# Changing a minibinder against a DMP19 domain protein

The target was the DNA mimic protein DMP19 C-terminal domain-containing protein from Micrococcales, and the starting design was a 92-residue minibinder. All structures and changes in binding described here were predicted, not measured.

Target sequence: MDIQQAAIDAYVDRDDSVSERFRAYGAALSFAGGADNAGLVGAIENCLASGCVSDLEAGVAAYQLLGLEPVAALVKRAHAEYVRMRPDGPSQELAEADERFWDELDAHWFAFDVTEQLDLLSSHVQDASEVDE

Starting binder: MLEKLFKEVEELTKKWEEKMVKAGYPPERSAFIANAVLLALKNWKRSIREGTGFSKEAIENFLKKLKEVLKESIEKENLRILLHFFFRNPPK

A model of the two together, with the target as the first chain:
């Protein structure tokens, strides 16, 4: 099992025996996996529809902790825009102008290449023994 | 053909969730992962219909892999197999 798989497991399991930084790496990876598959709108919708708003907040906080402030800012903006566009939840199709707006936000997400940035950080994040040891 | 693949993955995902709960995994984590897959299916159908986002071929290739991963995760009763694949591997 590689370090990224271990971090995702630590986050999903809410494992408090590992460092905050390691769980944050898992949170960041988990959000990125959702956004890479479903776009920002889908990743945010999953967090909100599944009752897991804490996963969205954890992702934003994780990007901030890891020094990826532009990514955190994009996710925060996308969340605010999602709530504005769908105040009652995911029950309706977006207007054409809103869909183009989301396509542009997704373009920014993919332009960051968040997965590549997280891969570069993998040598600096480890399990609970890395920093405290 | 693509419509059949979407339906197969959707059905396997619902079966997967039931199997993980029966295997003793927390129901809320099993539901979150299953819902992540189902919402991605909804998004990919929209992307194909609207001509935006991932290409039809990228989505089809990913669905084929996802189907096999779902089957393996069900067979081995191992939630981690789906978790590690889906959250690490976007469509190409």
């Amino acid at each position: 099992m590689d370090i990224q798989q271990a971090a995702i497991d630590a986050y999903v399991d809410r494992d408090d025996s590992v460092s905050e930084r390691f769980r944050a790496y898992g949170a960041a990876l988990s959000f990125a996996g959702g956004a890479d598959n479903a776009g920002l709108v889908g990743a945010i919708e999953n967090c909100l529809a599944s009752g897991c708003v804490s996963d969205l907040e954890a992702g934003v906080a994780a990007y901030q902790l890891l020094g990826l402030e532009p990514v955190a800012a994009l996710v925060k903006r996308a969340h605010a825009e999602y709530v504005r566009m769908r105040p009652d939840g995911p029950s309706q199709e977006l207007a054409e102008a809103d869909e183009r707006f989301w396509d542009e936000l997704d373009a920014h997400w993919f332009a960051f290449d968040v997965t590549e940035q997280l891969d570069l950080l993998s040598s600096h994040v480890q399990d609970a023994s890395e920093v405290d040891e | 053909m693509l419509e059949k693949l979407f339906k197969e993955v959707e059905e396997l995902t619902k079966k997967w969730e039931e199997k993980m709960v029966k295997a003793g995994y927390p129901p809320e984590r099993s539901a979150f992962i299953a819902n992540a897959v189902l919402l991605a299916l909804k998004n990919w159908k929209r992307s194909i219909r609207e001509g935006t986002g991932f290409s039809k071929e990228a989505i089809e290739n990913f669905l084929k892999k996802l189907k096999e991963v779902l089957k393996e995760s069900i067979e081995k009763e191992n939630l981690r197999i789906l978790l590690h694949f889906f959250f690490r591997n976007p469509p190409k």

The binder met the target mainly through its second and fourth helices. On helix 2, Phe32 and Leu39 rested against the target's Asn46, while Ala40, Asn43 and Trp44 gathered around the target's Asn37 and Ala38. Helix 4 lay along the target's N-terminal region, with Leu83 covering a hydrophobic patch and Arg80, His84 and Arg88 reaching nearby aspartates. A short loop followed as the binder's tail.

## Glycine in place of Ala36

The model indicated improved binding with glycine in place of Ala36, and this mutant became the current lead. On helix 2, alanine had only grazed the target's Asn46, and glycine grazed both that residue and Ala38. Removing the methyl group may have let the helix settle more comfortably, though such faint contacts do not establish a cause.

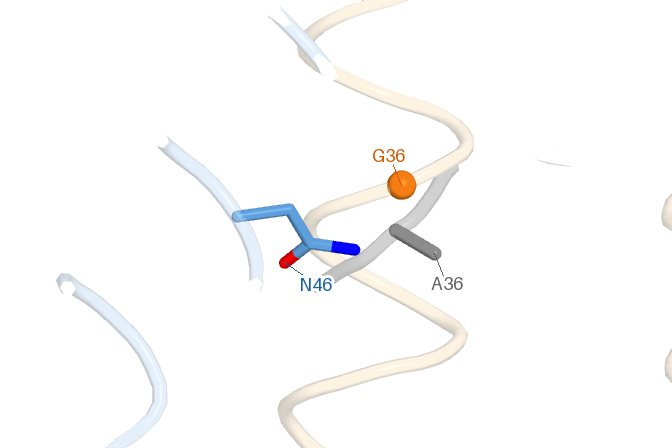
Glycine in place of Ala36 beside the target's Asn46, with the old side chain in gray, the new in orange and the target in blue. Only one of the repeated predictions is pictured each time, with dashes for its possible hydrogen bonds; only those that persist from model to model count as bonds in the text.

## Arginine in place of Pro90

According to the prediction, arginine in place of Pro90 made the binder far better at holding the target, and the change was kept. The tail proline had merely brushed the target's Asp36 and Asn37. Arginine lay against Asp36 and formed a salt bridge with the target's Asp113, while the backbone of binder Asn89 gained a hydrogen bond to Asn37. A long, positive side chain plausibly suited this acidic patch, and a freer backbone may also have helped.

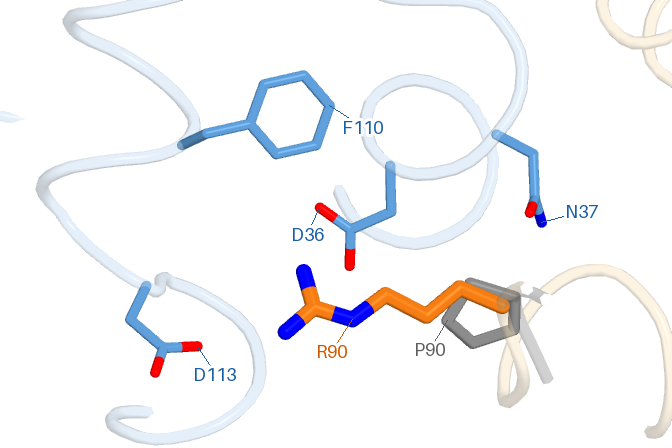
Arginine in place of Pro90, with the target's Asp36, Asn37, Phe110 and Asp113.

## Asparagine in place of Leu39

Asparagine in place of Leu39 yielded a binder predicted to be about equivalent to the current lead, so leucine stayed. This helix 2 position traded packing against the target's Asn46 for contact with its Gly42, including a hydrogen bond to that backbone. Binder Arg49 also gained a salt bridge to the target's Glu99. The gains and the loss apparently balanced.

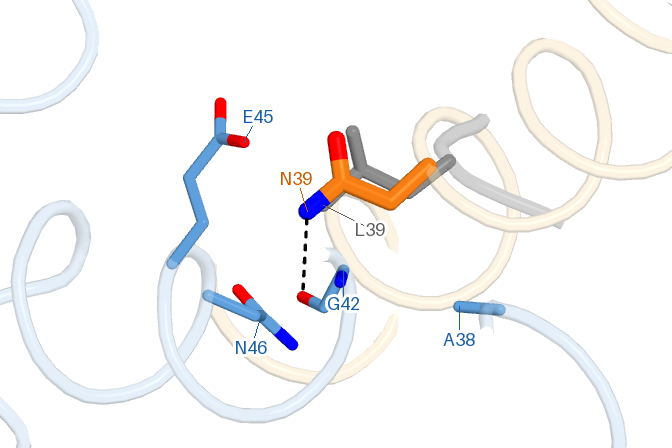
Asparagine in place of Leu39, with the target's Ala38, Gly42, Glu45 and Asn46.

## Valine in place of Asn89

Computed binding strength with valine in place of Asn89 seemed lower than for the current lead, and the change was dropped. Both tail residues hydrogen-bonded to the target's Asn37 through their backbone, so the contacts left the decline unexplained. Valine's branched side chain may have suited the loop's shape less well.

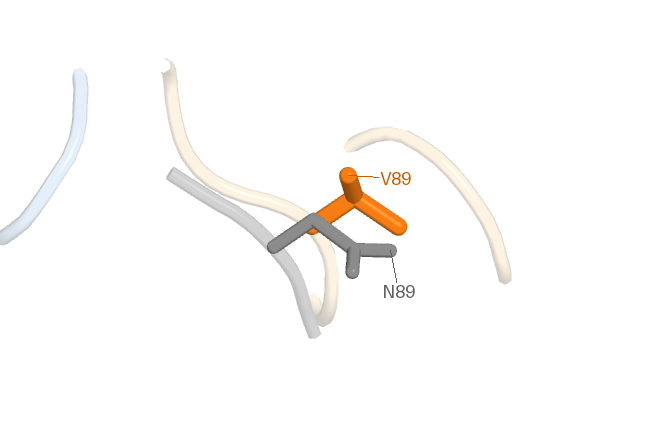
Valine in place of Asn89, with no target residue near enough to be drawn.

## Tyrosine in place of Phe62

For tyrosine in place of Phe62, the model showed essentially unaltered binding, and phenylalanine was retained. From helix 3, either ring made only glancing contact with the target's Asn37. The added hydroxyl found no partner on the target.

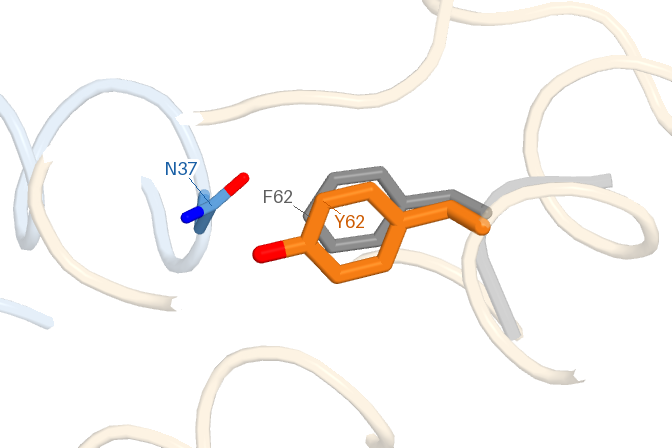
Tyrosine in place of Phe62, near the target's Asn37.

## Glutamine in place of Leu83

Glutamine in place of Leu83 was predicted to make the binder worse at holding the target, and was not adopted. Leucine on helix 4 had nestled against the target's Ile8, whereas glutamine only skimmed Ile8, Asp9 and Val12. A polar amide was probably a poor cover for this hydrophobic spot.

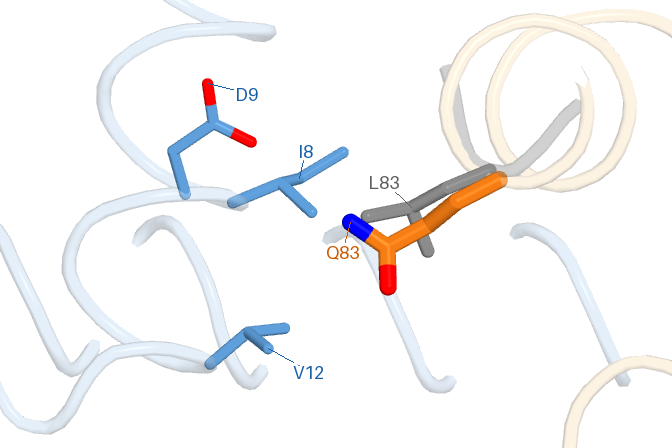
Glutamine in place of Leu83, with the target's Ile8, Asp9 and Val12.

## Asparagine in place of His84

Putting asparagine in place of His84 yielded a looser binder in the model, so histidine stayed. On helix 4, histidine had leaned on the target's Gln5 and hydrogen-bonded to its Asp9. The shorter asparagine kept only the Gln5 contact. Binder Leu83 also lost its packing against the target's Ile8, and binder Arg80 shifted its packing from the target's Asp9 to Val12, suggesting a disturbance along the helix.

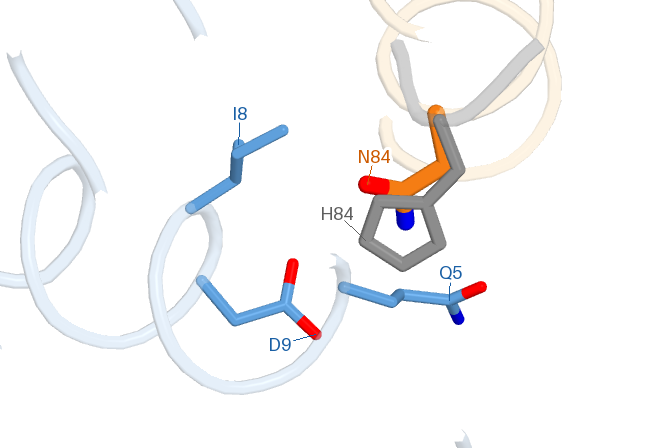
Asparagine in place of His84, with the target's Gln5, Ile8 and Asp9.

## Phenylalanine in place of Pro91

Predicted binding strength with phenylalanine in place of Pro91 was far lower than for the current lead, and proline remained. Neither residue did more than brush the target's Asn37, but the neighbouring tail contacts changed. Binder Asn89 lost its backbone hydrogen bond to Asn37, and binder Arg90 its packing against the target's Asp36. A new salt bridge from binder Lys92 to the target's Asp113 did not compensate. Proline's rigid ring may have been holding the tail in position.

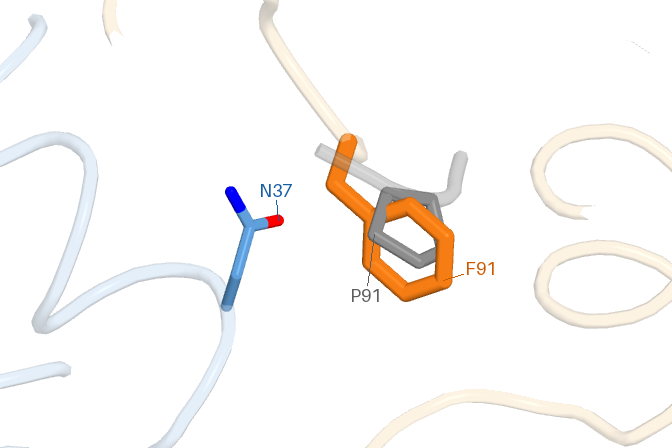
Phenylalanine in place of Pro91, near the target's Asn37.

## Tyrosine in place of His84

The model indicated impaired binding for tyrosine in place of His84, and the mutant was set aside. Tyrosine kept the hydrogen bond to the target's Asp9 and lay against both Gln5 and Asp9, so that bond alone was not enough. Binder Arg80 lost its packing against Asp9, and binder Arg88 against the target's Gln4 and Gln5. Histidine's size may have let it reach its partner without displacing its neighbours.

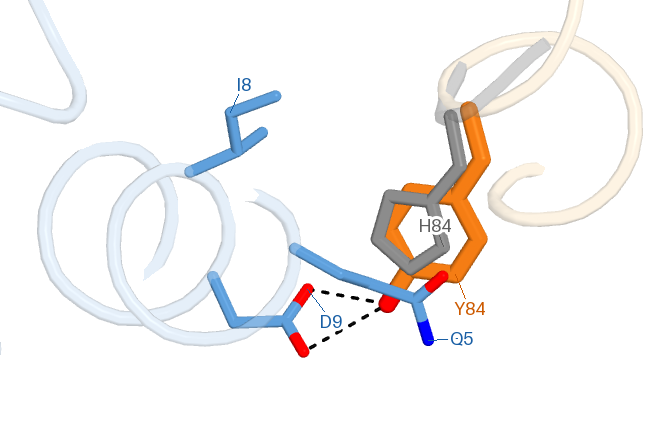
Tyrosine in place of His84, with the target's Gln5, Ile8 and Asp9.

## Tyrosine in place of Arg88

According to the prediction, tyrosine in place of Arg88 made the binder no better or worse at holding the target, so arginine stayed. From helix 4, arginine had formed a salt bridge with the target's Asp2, hydrogen-bonded to Gln4 and lain along Gln4, Gln5 and Ile8. Tyrosine instead met the target's Gln4, Leu29 and Asp119, hydrogen-bonding to the last. With added packing from binder Leu39 and His84, this seemed an even trade.

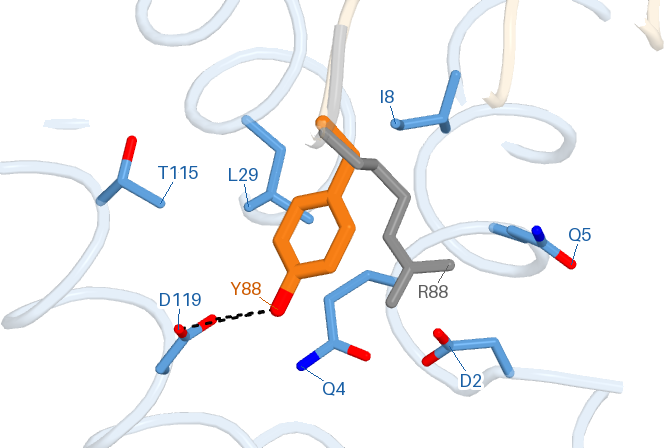
Tyrosine in place of Arg88, with target residues including Asp2, Gln4, Leu29 and Asp119.

## Arginine in place of Glu50

Arginine in place of Glu50 yielded a binder predicted to be tighter, which became the current lead. The helix 2 glutamate had sat near the target's Asp103, placing like charges together. Arginine formed salt bridges with that aspartate and the target's Glu99. Binder Arg49 also paired with Glu99, and binder Leu39 gained packing against the target's Gly42 and Glu45, although binder Arg46 lost its bridge to Asp103. Relief of repulsion, new attraction or both could have contributed.

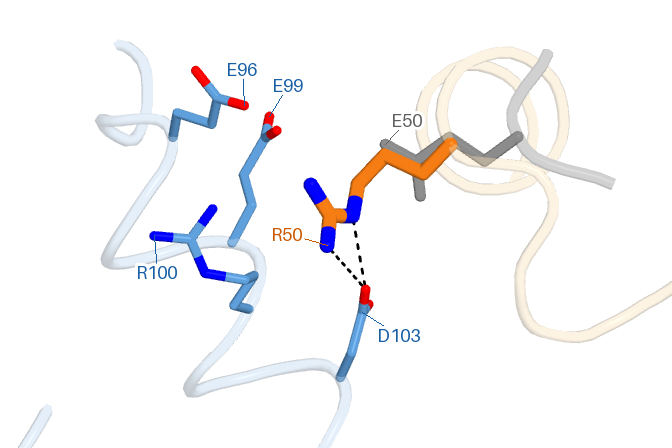
Arginine in place of Glu50, with the target's Glu96, Glu99, Arg100 and Asp103.

## Serine in place of Pro91

With serine in place of Pro91, modelled binding strength seemed lower than for the current lead, and the change was discarded. Proline's light touch on the target's Asn37 gave way to no lasting contact, and binder Arg88 lost its packing against the target's Gln5. As with phenylalanine, the backbone hydrogen bond from binder Asn89 to Asn37 disappeared. That shared loss supported the idea that proline organized the tail.

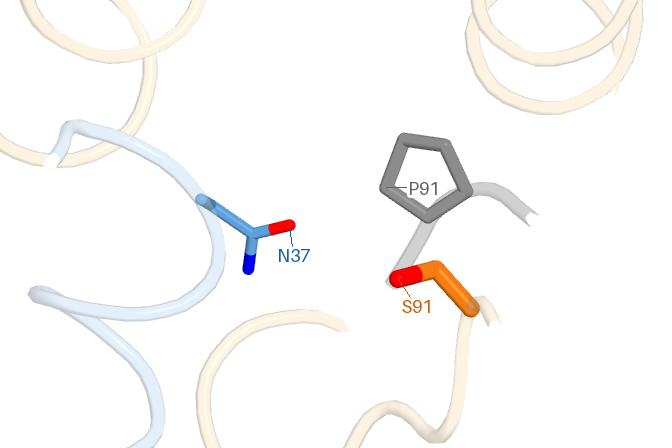
Serine in place of Pro91, near the target's Asn37.

## Asparagine in place of Arg50

Model output for asparagine in place of Arg50 showed roughly unaltered binding, and arginine was retained. Asparagine replaced the salt bridges to the target's Glu99 and Asp103 with a hydrogen bond to Glu99, while binder Asn35 lost packing against the target's Asn46. Since a neutral residue served about as well, the earlier gain here probably owed more to removing glutamate than to adding positive charge.

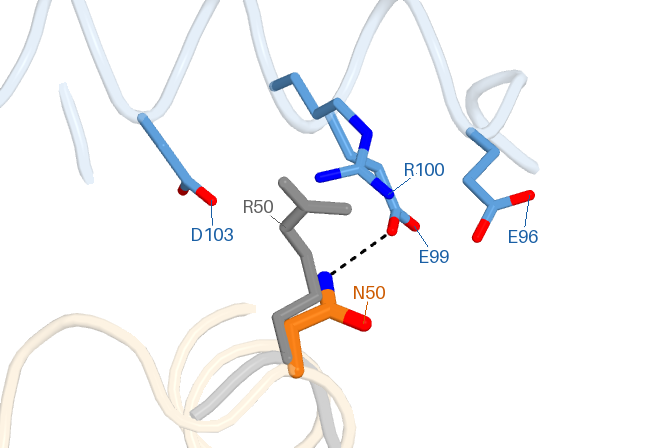
Asparagine in place of Arg50, with the target's Glu96, Glu99, Arg100 and Asp103.

## Phenylalanine in place of Ala40

In the prediction, phenylalanine in place of Ala40 made the binder far worse at holding the target, so alanine stayed. Both residues sat on helix 2 against the target's Asn37 and Ala38. With the large ring present, binder Phe86 lost its backbone hydrogen bond to Asn37, and binder Asn35 and Leu39 lost packing against the target's Asn46 and Gly42, respectively. Despite new contacts from binder Arg29 and Phe87, the ring seemed to act as a wedge in a close-fitting region.

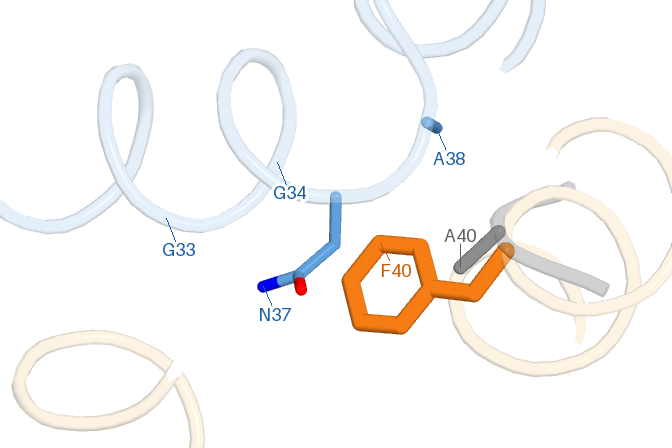
Phenylalanine in place of Ala40, with the target's Gly33, Gly34, Asn37 and Ala38.

## Glycine in place of Leu39

Glycine in place of Leu39 yielded a binder expected to be looser, and was not carried forward. Leucine had by now covered the target's Gly42, Glu45 and Asn46, whereas glycine scarcely reached its Ala38. Binder Asn35 left Asn46 for the target's Ser50, and binder Phe54 came away from the target's Phe110. Given that asparagine had been tolerated earlier, the position seemed to need a side chain, though not necessarily a hydrophobic one.

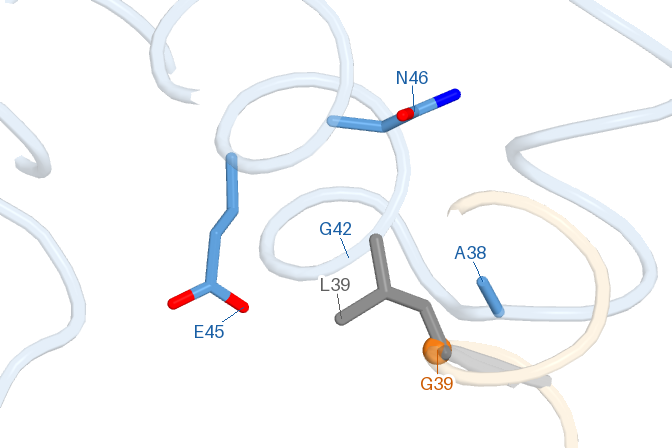
Glycine in place of Leu39, with the target's Ala38, Gly42, Glu45 and Asn46.

## Tryptophan in place of Arg29

Predicted binding strength with tryptophan in place of Arg29 seemed level with the current lead, which stayed unchanged. Arginine on helix 2 had rested against the target's Val12, and tryptophan reached its Tyr11 as well. The broader contact brought no evident benefit.

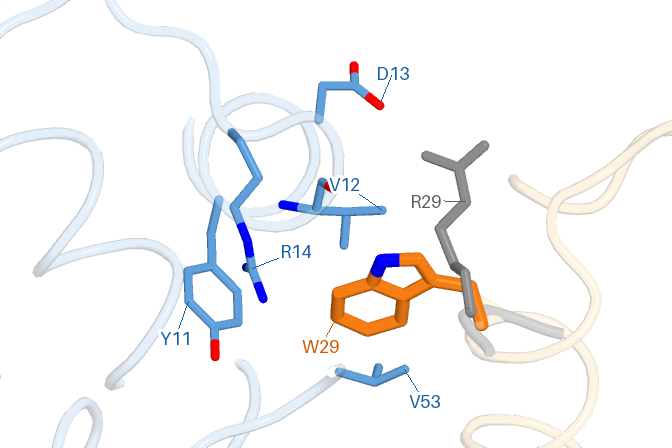
Tryptophan in place of Arg29, with the target's Tyr11, Val12, Asp13, Arg14 and Val53.

## The resulting design

The best design carried glycine in place of Ala36, arginine in place of Glu50 and arginine in place of Pro90. It was predicted to bind far better than the starting design, and its interface was modelled with confidence.

Final binder: MLEKLFKEVEELTKKWEEKMVKAGYPPERSAFIANGVLLALKNWKRSIRRGTGFSKEAIENFLKKLKEVLKESIEKENLRILLHFFFRNRPK

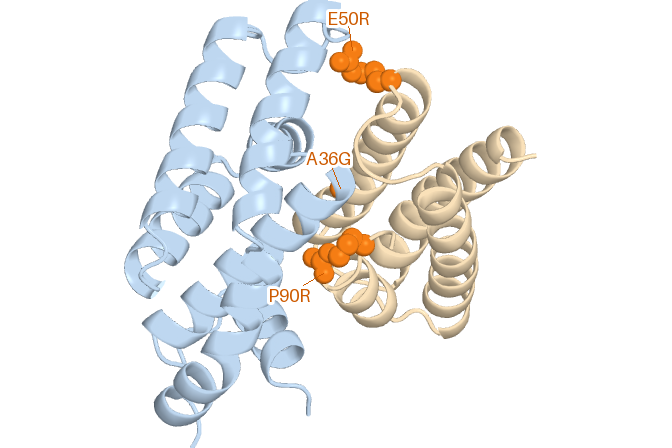
The whole final complex, with the target in pale blue, the binder in pale orange and the side chains that differ from the start as orange spheres.

## What this target wants from a binder

The predictions favored a close fit around the target's Asn37 and Ala38, supplied by binder Ala40, Asn43 and Trp44 and the backbones of Phe86 and Asn89. They preferred small residues at binder positions 36 and 40, and a side chain such as leucine or asparagine at 39.

On helix 4, they favored hydrophobic Leu83 against the target's Ile8 and Val12, with histidine at 84 reaching the target's Asp9. Binder Arg80 and Phe87 also carried contacts but were never varied, while positions 29, 62 and 88 tolerated the aromatic replacements tried.

Near the target's acidic patches, the predictions favored arginine or neutral asparagine at binder position 50, and arginine at 90, which in the final model paired with the target's Asp36 and hydrogen-bonded to its Thr115. They argued against glutamate at 50, glycine at 39, glutamine at 83 and valine at 89, and most strongly against a bulky ring in place of Ala40 or Pro91, where even a change from proline to serine carried a cost.